Substitutions in a minibinder against a Sel1 repeat family protein

Target, a Sel1 repeat family protein from Alphaproteobacteria: MNKTLMISALSACLLSYGFAHADNHGDNIATSDETFMEAVEAAKSGNYIHAFTLFEMQAEAAQHDAQFNLALLLKSGRGTPQHYHDALKWAWLAHLGGIEKAQMLAEEIVDILPEDTVENVRIAIAERLKERIDNGDKRAITQYARYFREILYDPDYEQSYLWYSIASAVGIDGSQEARDEAASYLEPEVMIALQEEARTTYYGLSFGK

Starting binder: MDDDDDDDEAIYKATDKIVKALKADGMTPEEILKLYEEVMASSDMPEDKKILVRRLIIIDIIIELMEE

This is the structural model for those sequences.
Amino acid sequence: MNKTLMISALSACLLSYGFAHADNHGDNIATSDETFMEAVEAAKSGNYIHAFTLFEMQAEAAQHDAQFNLALLLKSGRGTPQHYHDALKWAWLAHLGGIEKAQMLAEEIVDILPEDTVENVRIAIAERLKERIDNGDKRAITQYARYFREILYDPDYEQSYLWYSIASAVGIDGSQEARDEAASYLEPEVMIALQEEARTTYYGLSFGK
Amino acid sequence: MDDDDDDDEAIYKATDKIVKALKADGMTPEEILKLYEEVMASSDMPEDKKILVRRLIIIDIIIELMEE
């Protein structure tokens, strides 16, 4: 069957990554796969209140697939009253976390919301991303830099440059190219001032351990 | 060593492409998940990567639940 071959090819492609780890690295997430599957089984059986509770816990821990599932429950009003503001918030956070379908979901919600409501969601997202950065979540650095380019109504190339500069300093792949692209929108005097601000900001964060 | 974000992005994109292709061939997300689990039972893919791909397939199951 061509279908079995497609899935087998995915396995072979991903195996070519090699191993870059000691073991369960990257476990900043507070929730287990067992809890995720319990939430999924609750949703499939129509127990949406239980599914919502578990996906909310996981979304708060920055588990991005759970953030997307939570956005779906909030948009549909299953397990919780329908709430477009929060659905957009979680969809955009999931999008910044790499969930491909989250961008289209967020666009659908933006199209039906008042502009002031969308702006309030942007503010809430910025506050959450900054809180995660302050708590030492390295993933949030590039997500915050992307927020300034992709989520704001008008892109903020100054803040994008600043946060990609910090991402580059902690060694996150691809951040140097993104930093330099943001810099191409800046006057040299502004860029030099931002380099000083990035240094001050960086040494105020907990990443220097 | 911490290039997990780059690996995860590649996994997200590859999984999305394959799921789209299987749905275009008429499989439901539930059928895709079942086939995935059957194929991966004998795969040497790291367990954390198997779990990540499974969760991405499950997203399509949740989407269909919300459309009903």
């Amino acid at each position: 069957m061509n279908k079995t071959l497609m899935i087998s090819a995915l396995s072979a492609c991903l195996l070519s990554y090699g191993f870059a780890h000691a073991d369960n690295h990257g476990d900043n997430i507070a929730t287990s796969d067992e809890t995720f599957m319990e939430a999924v089984e609750a949703a499939k059986s129509g127990n949406y209140i239980h599914a919502f509770t578990l996906f909310e816990m996981q979304a708060e821990a920055a588990q991005h697939d759970a953030q997307f599932n939570l956005a779906l429950l909030l948009k549909s009003g299953r397990g919780t009253p329908q709430h477009y503001h929060d659905a957009l918030k979680w969809a955009w956070l999931a999008h910044l976390g790499g969930i491909e379908k989250a961008q289209m979901l967020a666009e659908e919600i933006v199209d039906i919301l008042p502009e002031d409501t969308v702006e309030n969601v942007r503010i809430a997202i910025a506050e959450r991303l900054k809180e995660r950065i302050d708590n030492g979540d390295k993933r949030a650095i590039t997500q915050y830099a992307r927020y300034f380019r992709e989520i704001l109504y008008d892109p903020d190339y100054e803040q994008s440059y600043l946060w990609y500069s910090i991402a580059s300093a902690v060694g996150i792949d691809g951040s140097q190219e993104a930093r330099d692209e943001a810099a191409s929108y800046l006057e040299p005097e502004v860029m030099i001032a931002l380099q000083e601000e990035a240094r001050t900001t960086y040494y105020g964060l907990s990443f220097g351990k | 060593m911490d290039d997990d974000d780059d690996d995860d992005e590649a996994i997200y994109k590859a999984t999305d492409k394959i799921v789209k292709a299987l749905k275009a061939d008429g499989m439901t997300p539930e059928e895709i998940l079942k086939l995935y689990e059957e194929v991966m039972a004998s795969s040497d893919m790291p367990e954390d990567k198997k779990i990540l791909v499974r969760r991405l397939i499950i997203i399509d199951i949740i989407i269909e639940l919300m459309e009903e």

All structures here were modeled, and the effects on binding are estimates that have not been tested experimentally.

1. Asp3→Val in the binder's helix 1, together with Ile62→Ser in helix 3, was predicted to be severely damaging. Ile62 had rested against target Asn69 and Leu72, whereas serine made only a hydrogen bond to Asn69. Val3 removed a negative charge near target Asp173, which should hardly hurt, so lost hydrophobic bulk at 62 was the likelier cause. The starting binder remained the template.

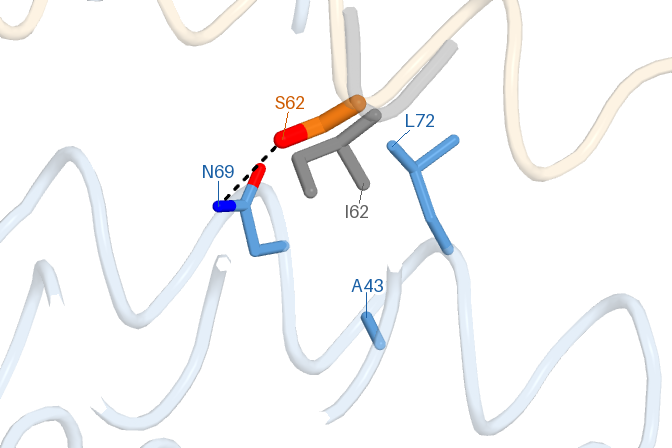
Ile62→Ser with target Ala43, Asn69 and Leu72, showing the old side chain in gray, the new one in orange and target residues in blue. The close-ups each come from a single predicted structure, whose polar contacts are dashed; the text goes by what most predictions agree on, which may be fewer bonds.

2. With Ile11→Val in helix 1 and Leu35→His in helix 2, predicted binding was unchanged. Val11 still met target Leu14 and added Phe19, while His35 kept target Ile7 but let go of Lys3. This patch apparently allowed modest changes in size and polarity. Neither substitution was kept.

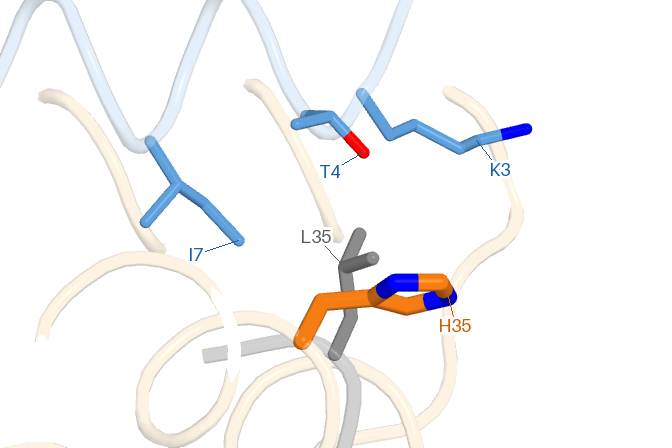
Leu35→His beside target Lys3, Thr4 and Ile7.

3. Asp6→Gly and Lys13→Arg, both in helix 1, were predicted to be tolerated. Glycine ended an awkward pairing with target Asp173, and arginine formed a salt bridge with target Glu100, which lysine had only grazed. The charges looked better matched, but with no net gain the template stayed.

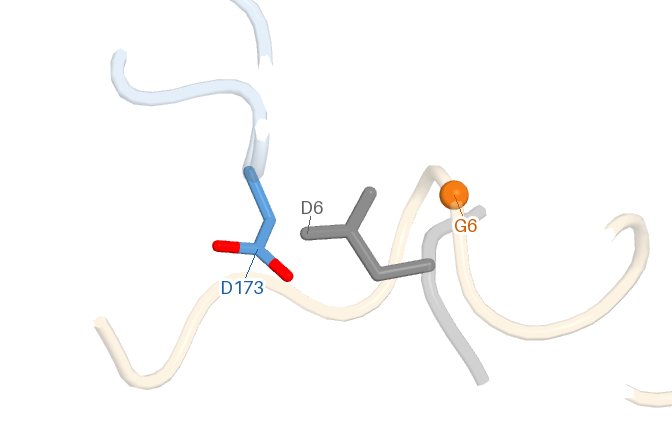
Asp6→Gly near target Asp173.

4. Ile59→Asn in helix 3 was expected to reduce affinity. Isoleucine had fitted against target Asp65, Phe68 and Ile99; asparagine retained only Phe68 and hydrogen-bonded to Asn69. A polar amide is costly to bury, and the new bond probably could not repay the lost packing. Ile59 was retained.

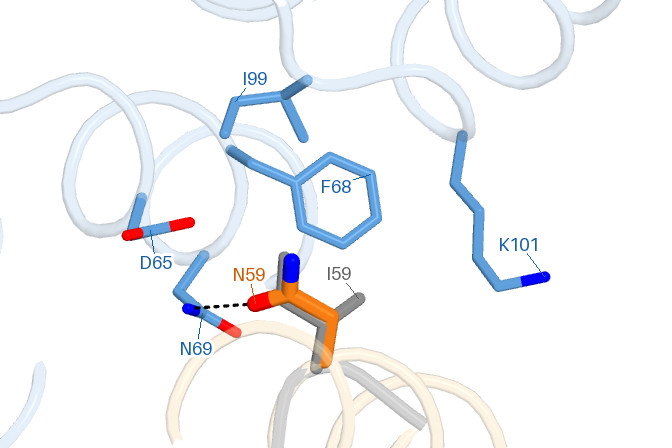
Ile59→Asn among target Asp65, Phe68, Asn69, Ile99 and Lys101.

5. Asp44→Glu, in the loop between helices 2 and 3, left predicted binding about the same. Both acids merely brushed target Leu15, so an extra methylene presumably had little to act on. The substitution was not adopted.

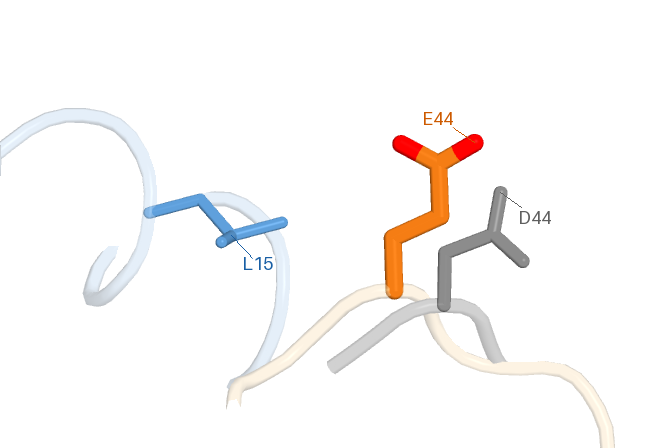
Asp44→Glu next to target Leu15.

6. Arg55→Met in helix 3 was predicted to destabilize the complex greatly. Arginine had formed salt bridges to target Asp33 and Asp65 while lying against Phe36. Methionine offers a long chain but no charge, and the mutant could not be placed reliably on the target. The bridge between the two acids therefore looked like a key anchor, and Arg55 stayed.

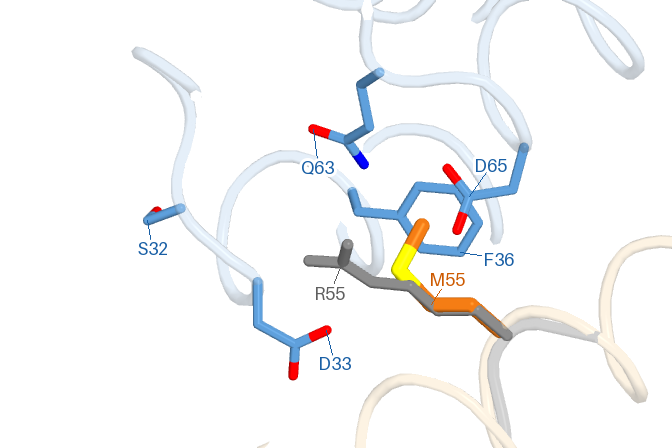
Arg55→Met, with the mutant overlaid on the earlier pose, near target Asp33, Phe36 and Asp65.

7. The helix 1 pair Thr15→Tyr and Asp16→Lys was computed to be strongly unfavorable. Tyrosine pressed against target Leu10 and Leu14, where threonine had scarcely reached Leu10. Lys16 lost the aspartate's salt bridge to target Lys101 and found no lasting partner. The binder also moved, pulling its Ile11 off target Leu14. The bulky ring may have displaced it, though the two effects were not separated. Both were discarded.

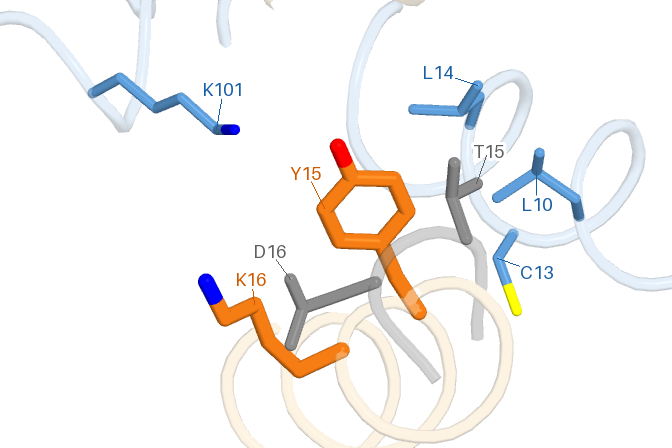
Thr15→Tyr and Asp16→Lys, with the old binder overlaid on the new pose, near target Leu10, Cys13, Leu14 and Lys101.

8. Predicted binding was reduced by Ala14→Val with Asp16→Trp, again in helix 1. Valine expanded a marginal contact with target Leu10 to include Cys13 and Leu14, and tryptophan leaned on target Lys101 in place of the salt bridge. Crowding or the lost charge pair may have outweighed the added contacts. The template was left alone.

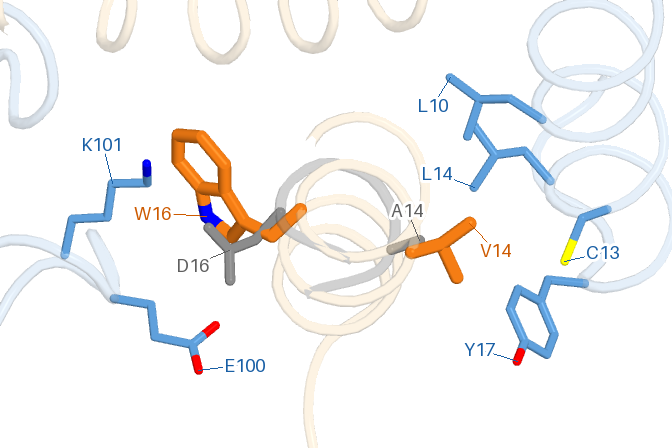
Ala14→Val and Asp16→Trp with target Leu10, Cys13, Leu14 and Lys101.

9. Combining Lys13→Leu in helix 1 with Asp60→Val in helix 3 was expected to reduce affinity sharply. No trustworthy binding arrangement emerged. Lys13 had been peripheral, just reaching target Glu100, whereas Asp60 had held a salt bridge to target Lys101. That made Asp60 the stronger suspect, although neither substitution was tried alone. Neither was carried forward.

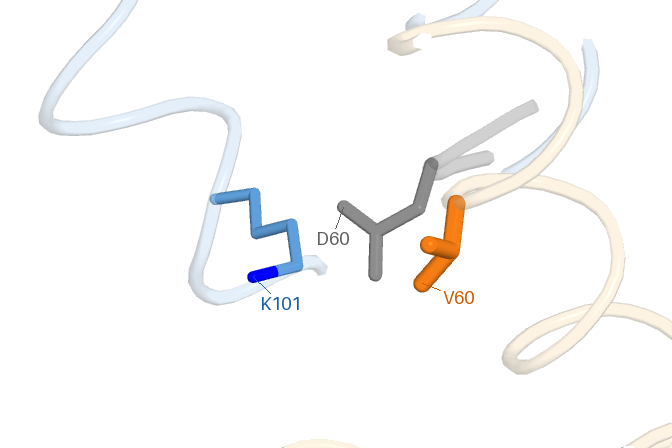
Asp60→Val near target Lys101.

10. Met45→Val, in the loop before helix 3, and Val53→Arg, within that helix, were predicted to be highly damaging. The shorter Val45 lost methionine's contact with target Leu14. Val53 had lightly touched target Leu10 and Leu14; arginine hydrogen-bonded to the Leu14 backbone, and the binder settled in a different position. A long, charged side chain plausibly suited these leucines poorly, but the loss at 45 could also have mattered. The mutant was dropped.

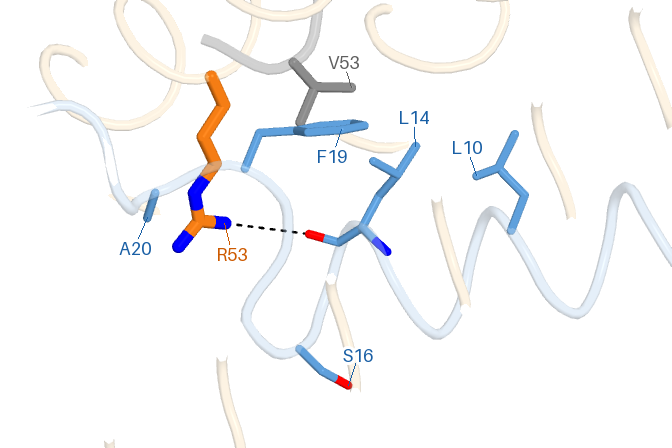
Val53→Arg among target Leu10, Leu14, Ser16, Phe19 and Ala20.

11. Tyr12→Arg in helix 1, paired with Ile62→Met in helix 3, was expected to enhance affinity. Arg12 gave up tyrosine's packing against target Gly98 and Ile99 and only skimmed Gly97 and Gly98. Met62 kept target Asn69 and exchanged Leu72 for Ala43 and Phe55. The binder's Asp16 also lost its bridge to target Lys101. Methionine's flexible reach into a hydrophobic site was a plausible explanation, consistent with the serine mutant, but Arg12 may have contributed. This mutant became the template.

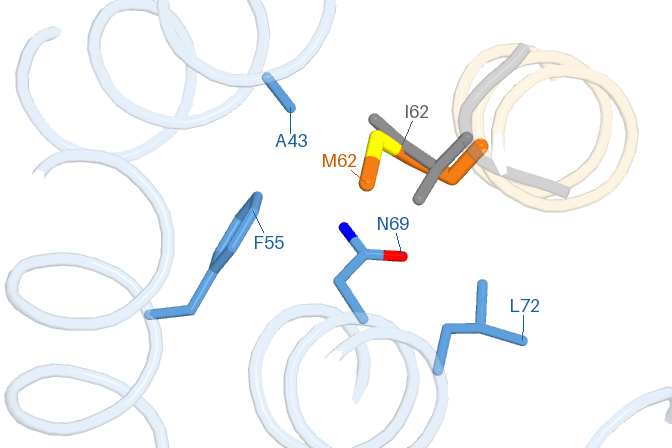
Ile62→Met with target Ala43, Phe55, Asn69 and Leu72.

12. Asp3→Lys in helix 1 and Ile58→Leu in helix 3 were computed to be neutral together. Either residue at 3 hardly reached target Asp173, so the charge reversal probably counted for little. Leu58 preserved the hydrophobic contacts with target Phe36 and Val40, though not Met37. The template did not change.

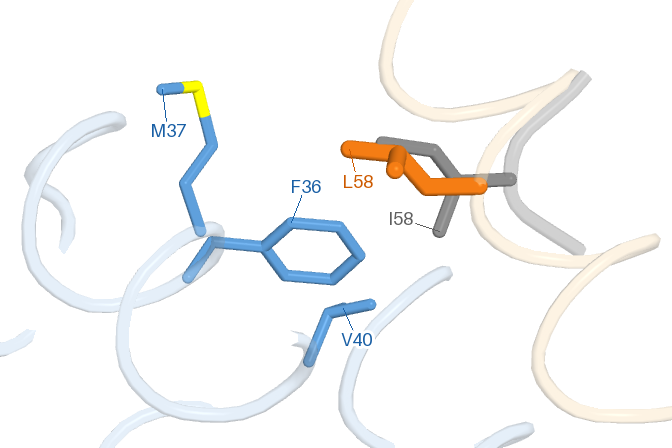
Ile58→Leu against target Phe36, Met37 and Val40.

13. Met66→His, near the end of helix 3, was computed to be unfavorable. Methionine had nestled among target Tyr48, Leu72, Leu73 and Arg78, with a backbone hydrogen bond to Arg78. Histidine lost both Tyr48 and that bond, suggesting that a rigid polar ring fitted this largely hydrophobic pocket less well. Met66 was kept.

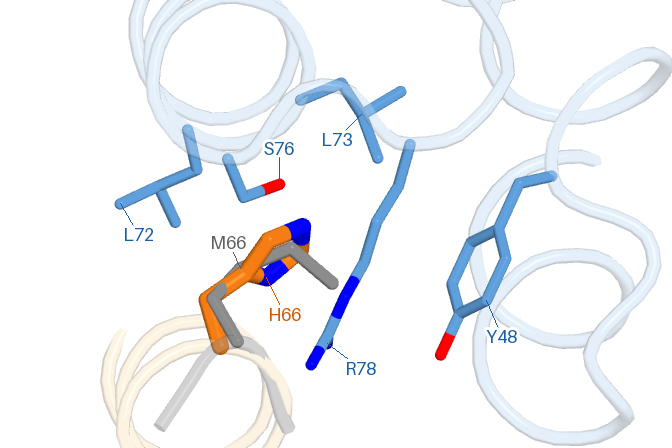
Met66→His among target Tyr48, Leu72, Leu73, Ser76 and Arg78.

14. For Arg54→Phe in helix 3, predicted binding was greatly reduced. Phenylalanine kept target Met37 and gained Phe36 but could not replace the salt bridge to Asp33. The binder slid, and its Leu22 left target Lys3 and Ile7. The charge pair may have helped hold the helices in register, and Arg54 remained.

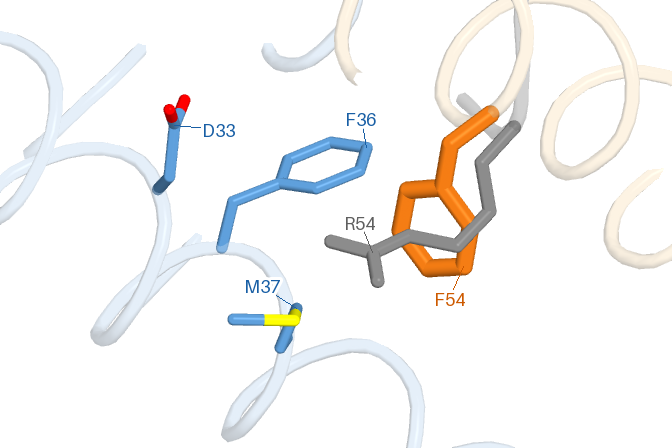
Arg54→Phe beside target Asp33, Phe36 and Met37.

15. Ile51→Leu and Ile61→Phe, both in helix 3, were predicted to destabilize the complex severely. Leu51 kept target Asp33 but lost Ile29. Phe61 lay against target Val40 and Lys44, where isoleucine had made only slight contact with Lys44. These modest contact changes did not explain so large a loss, and the pair was set aside.

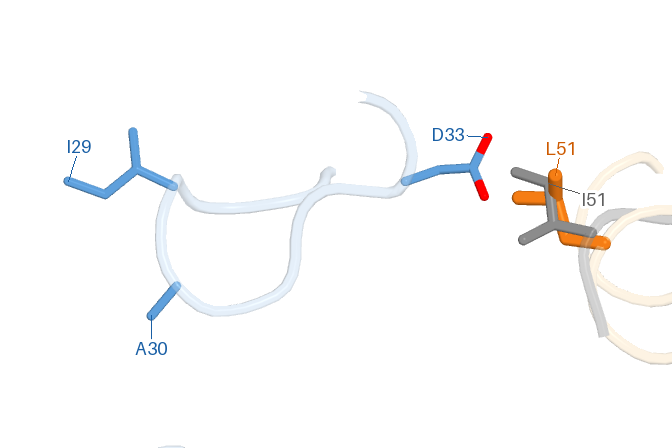
Ile51→Leu near target Ile29, Ala30 and Asp33.

16. Val53→Ala in helix 3 was predicted to be advantageous. Valine had grazed target Leu10 and Leu14, and alanine grazed only Leu10. Nearby, the binder's Tyr36 and Met40 regained target Ile7 and its Val39 reached Thr4, while a few other contacts lapsed. The smaller side chain may have let the target's N-terminal helix seat better, which would also fit the arginine mutant's result. Ala53 joined Arg12 and Met62 in the template.

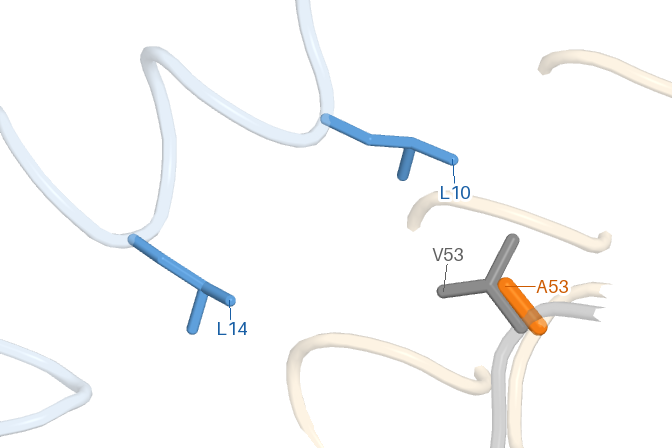
Val53→Ala next to target Leu10 and Leu14.

17. Predicted binding was unchanged by Asp16→Arg in helix 1 with Glu67→Asp in helix 3. Arginine turned a repulsion with target Glu100 into a salt bridge, while neither acid at 67 engaged the target consistently. Exposed salt bridges compete with water and often add little. The result also hinted that the partner substitutions had mattered in the earlier mutants at 16, although the template had changed since. Neither substitution was adopted.

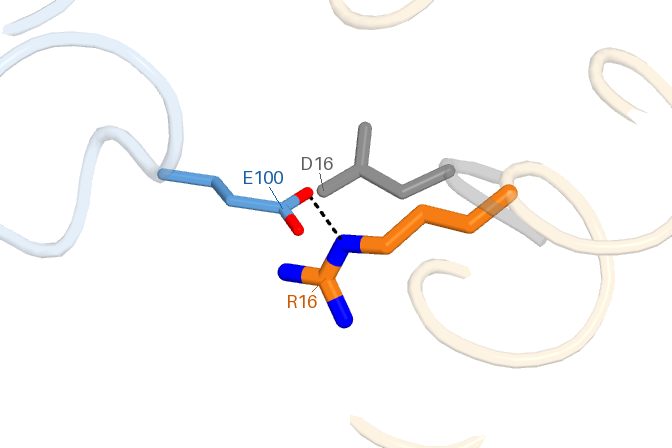
Asp16→Arg beside target Glu100.

18. Asp6→Ile in helix 1 with Tyr36→Leu in helix 2 was expected to reduce affinity. Ile6 no longer met target Asp173, and Leu36 lost tyrosine's contact with target Ile7, only brushing Ser11. The binder shifted, taking its Val39 away from target Thr4 and Ser8. Since glycine at 6 had been tolerated in another pair, losing the aromatic ring seemed the likelier cause. The template was retained.

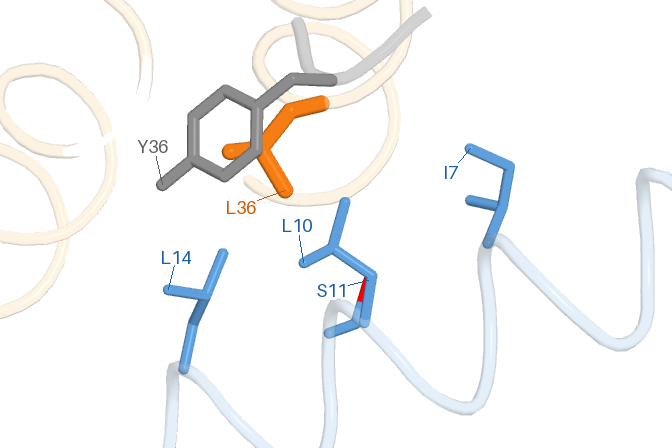
Tyr36→Leu with target Ile7, Leu10, Ser11 and Leu14.

The best design was mutant 16, carrying Tyr12→Arg, Val53→Ala and Ile62→Met. Its interface was modeled with confidence, and its predicted binding was greatly improved over the start.

Final binder: MDDDDDDDEAIRKATDKIVKALKADGMTPEEILKLYEEVMASSDMPEDKKILARRLIIIDIMIELMEE

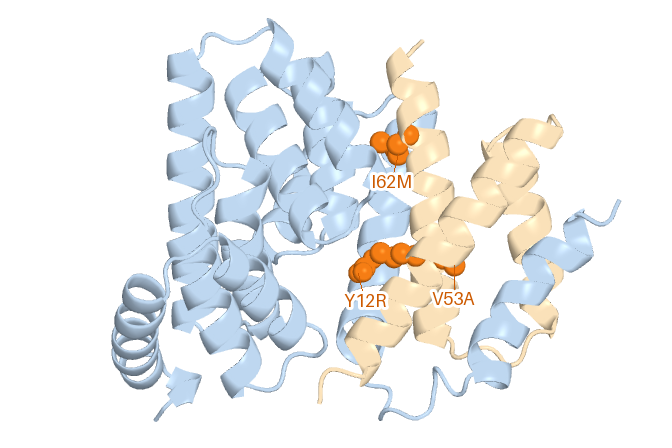
The final complex, with the target in pale blue, the binder in pale orange and the side chains that differ from the start as orange spheres.

The predictions favored an interface carried by the binder's helix 3. Its charged anchors were Arg54 facing target Asp33, Arg55 spanning target Asp33 and Asp65, and probably Asp60 facing target Lys101. Between and beyond these they favored aliphatic side chains: isoleucine or leucine at 58 against target Phe36 and Val40, isoleucine at 59 against target Phe68 and Ile99, and methionine at 66 among target Tyr48, Leu72 and Leu73. Methionine at 62, reaching target Ala43 and Phe55, was favored too, though only tested alongside Arg12.

The target's N-terminal helix, around Ile7, Leu10 and Leu14, appeared to prefer a small residue at binder position 53, with hydrophobic support from the binder's Leu22, Tyr36, Val39, Met40 and Met45. Mutants that added bulk at 14, 15, 53 or 61 all fared worse, though each carried a second substitution. The predictions argued against replacing the anchoring charges with hydrophobic groups, or putting polar residues at 59, 66 and probably 62. Better charge matching at peripheral positions 3, 6, 13 and 16 brought no predicted gain.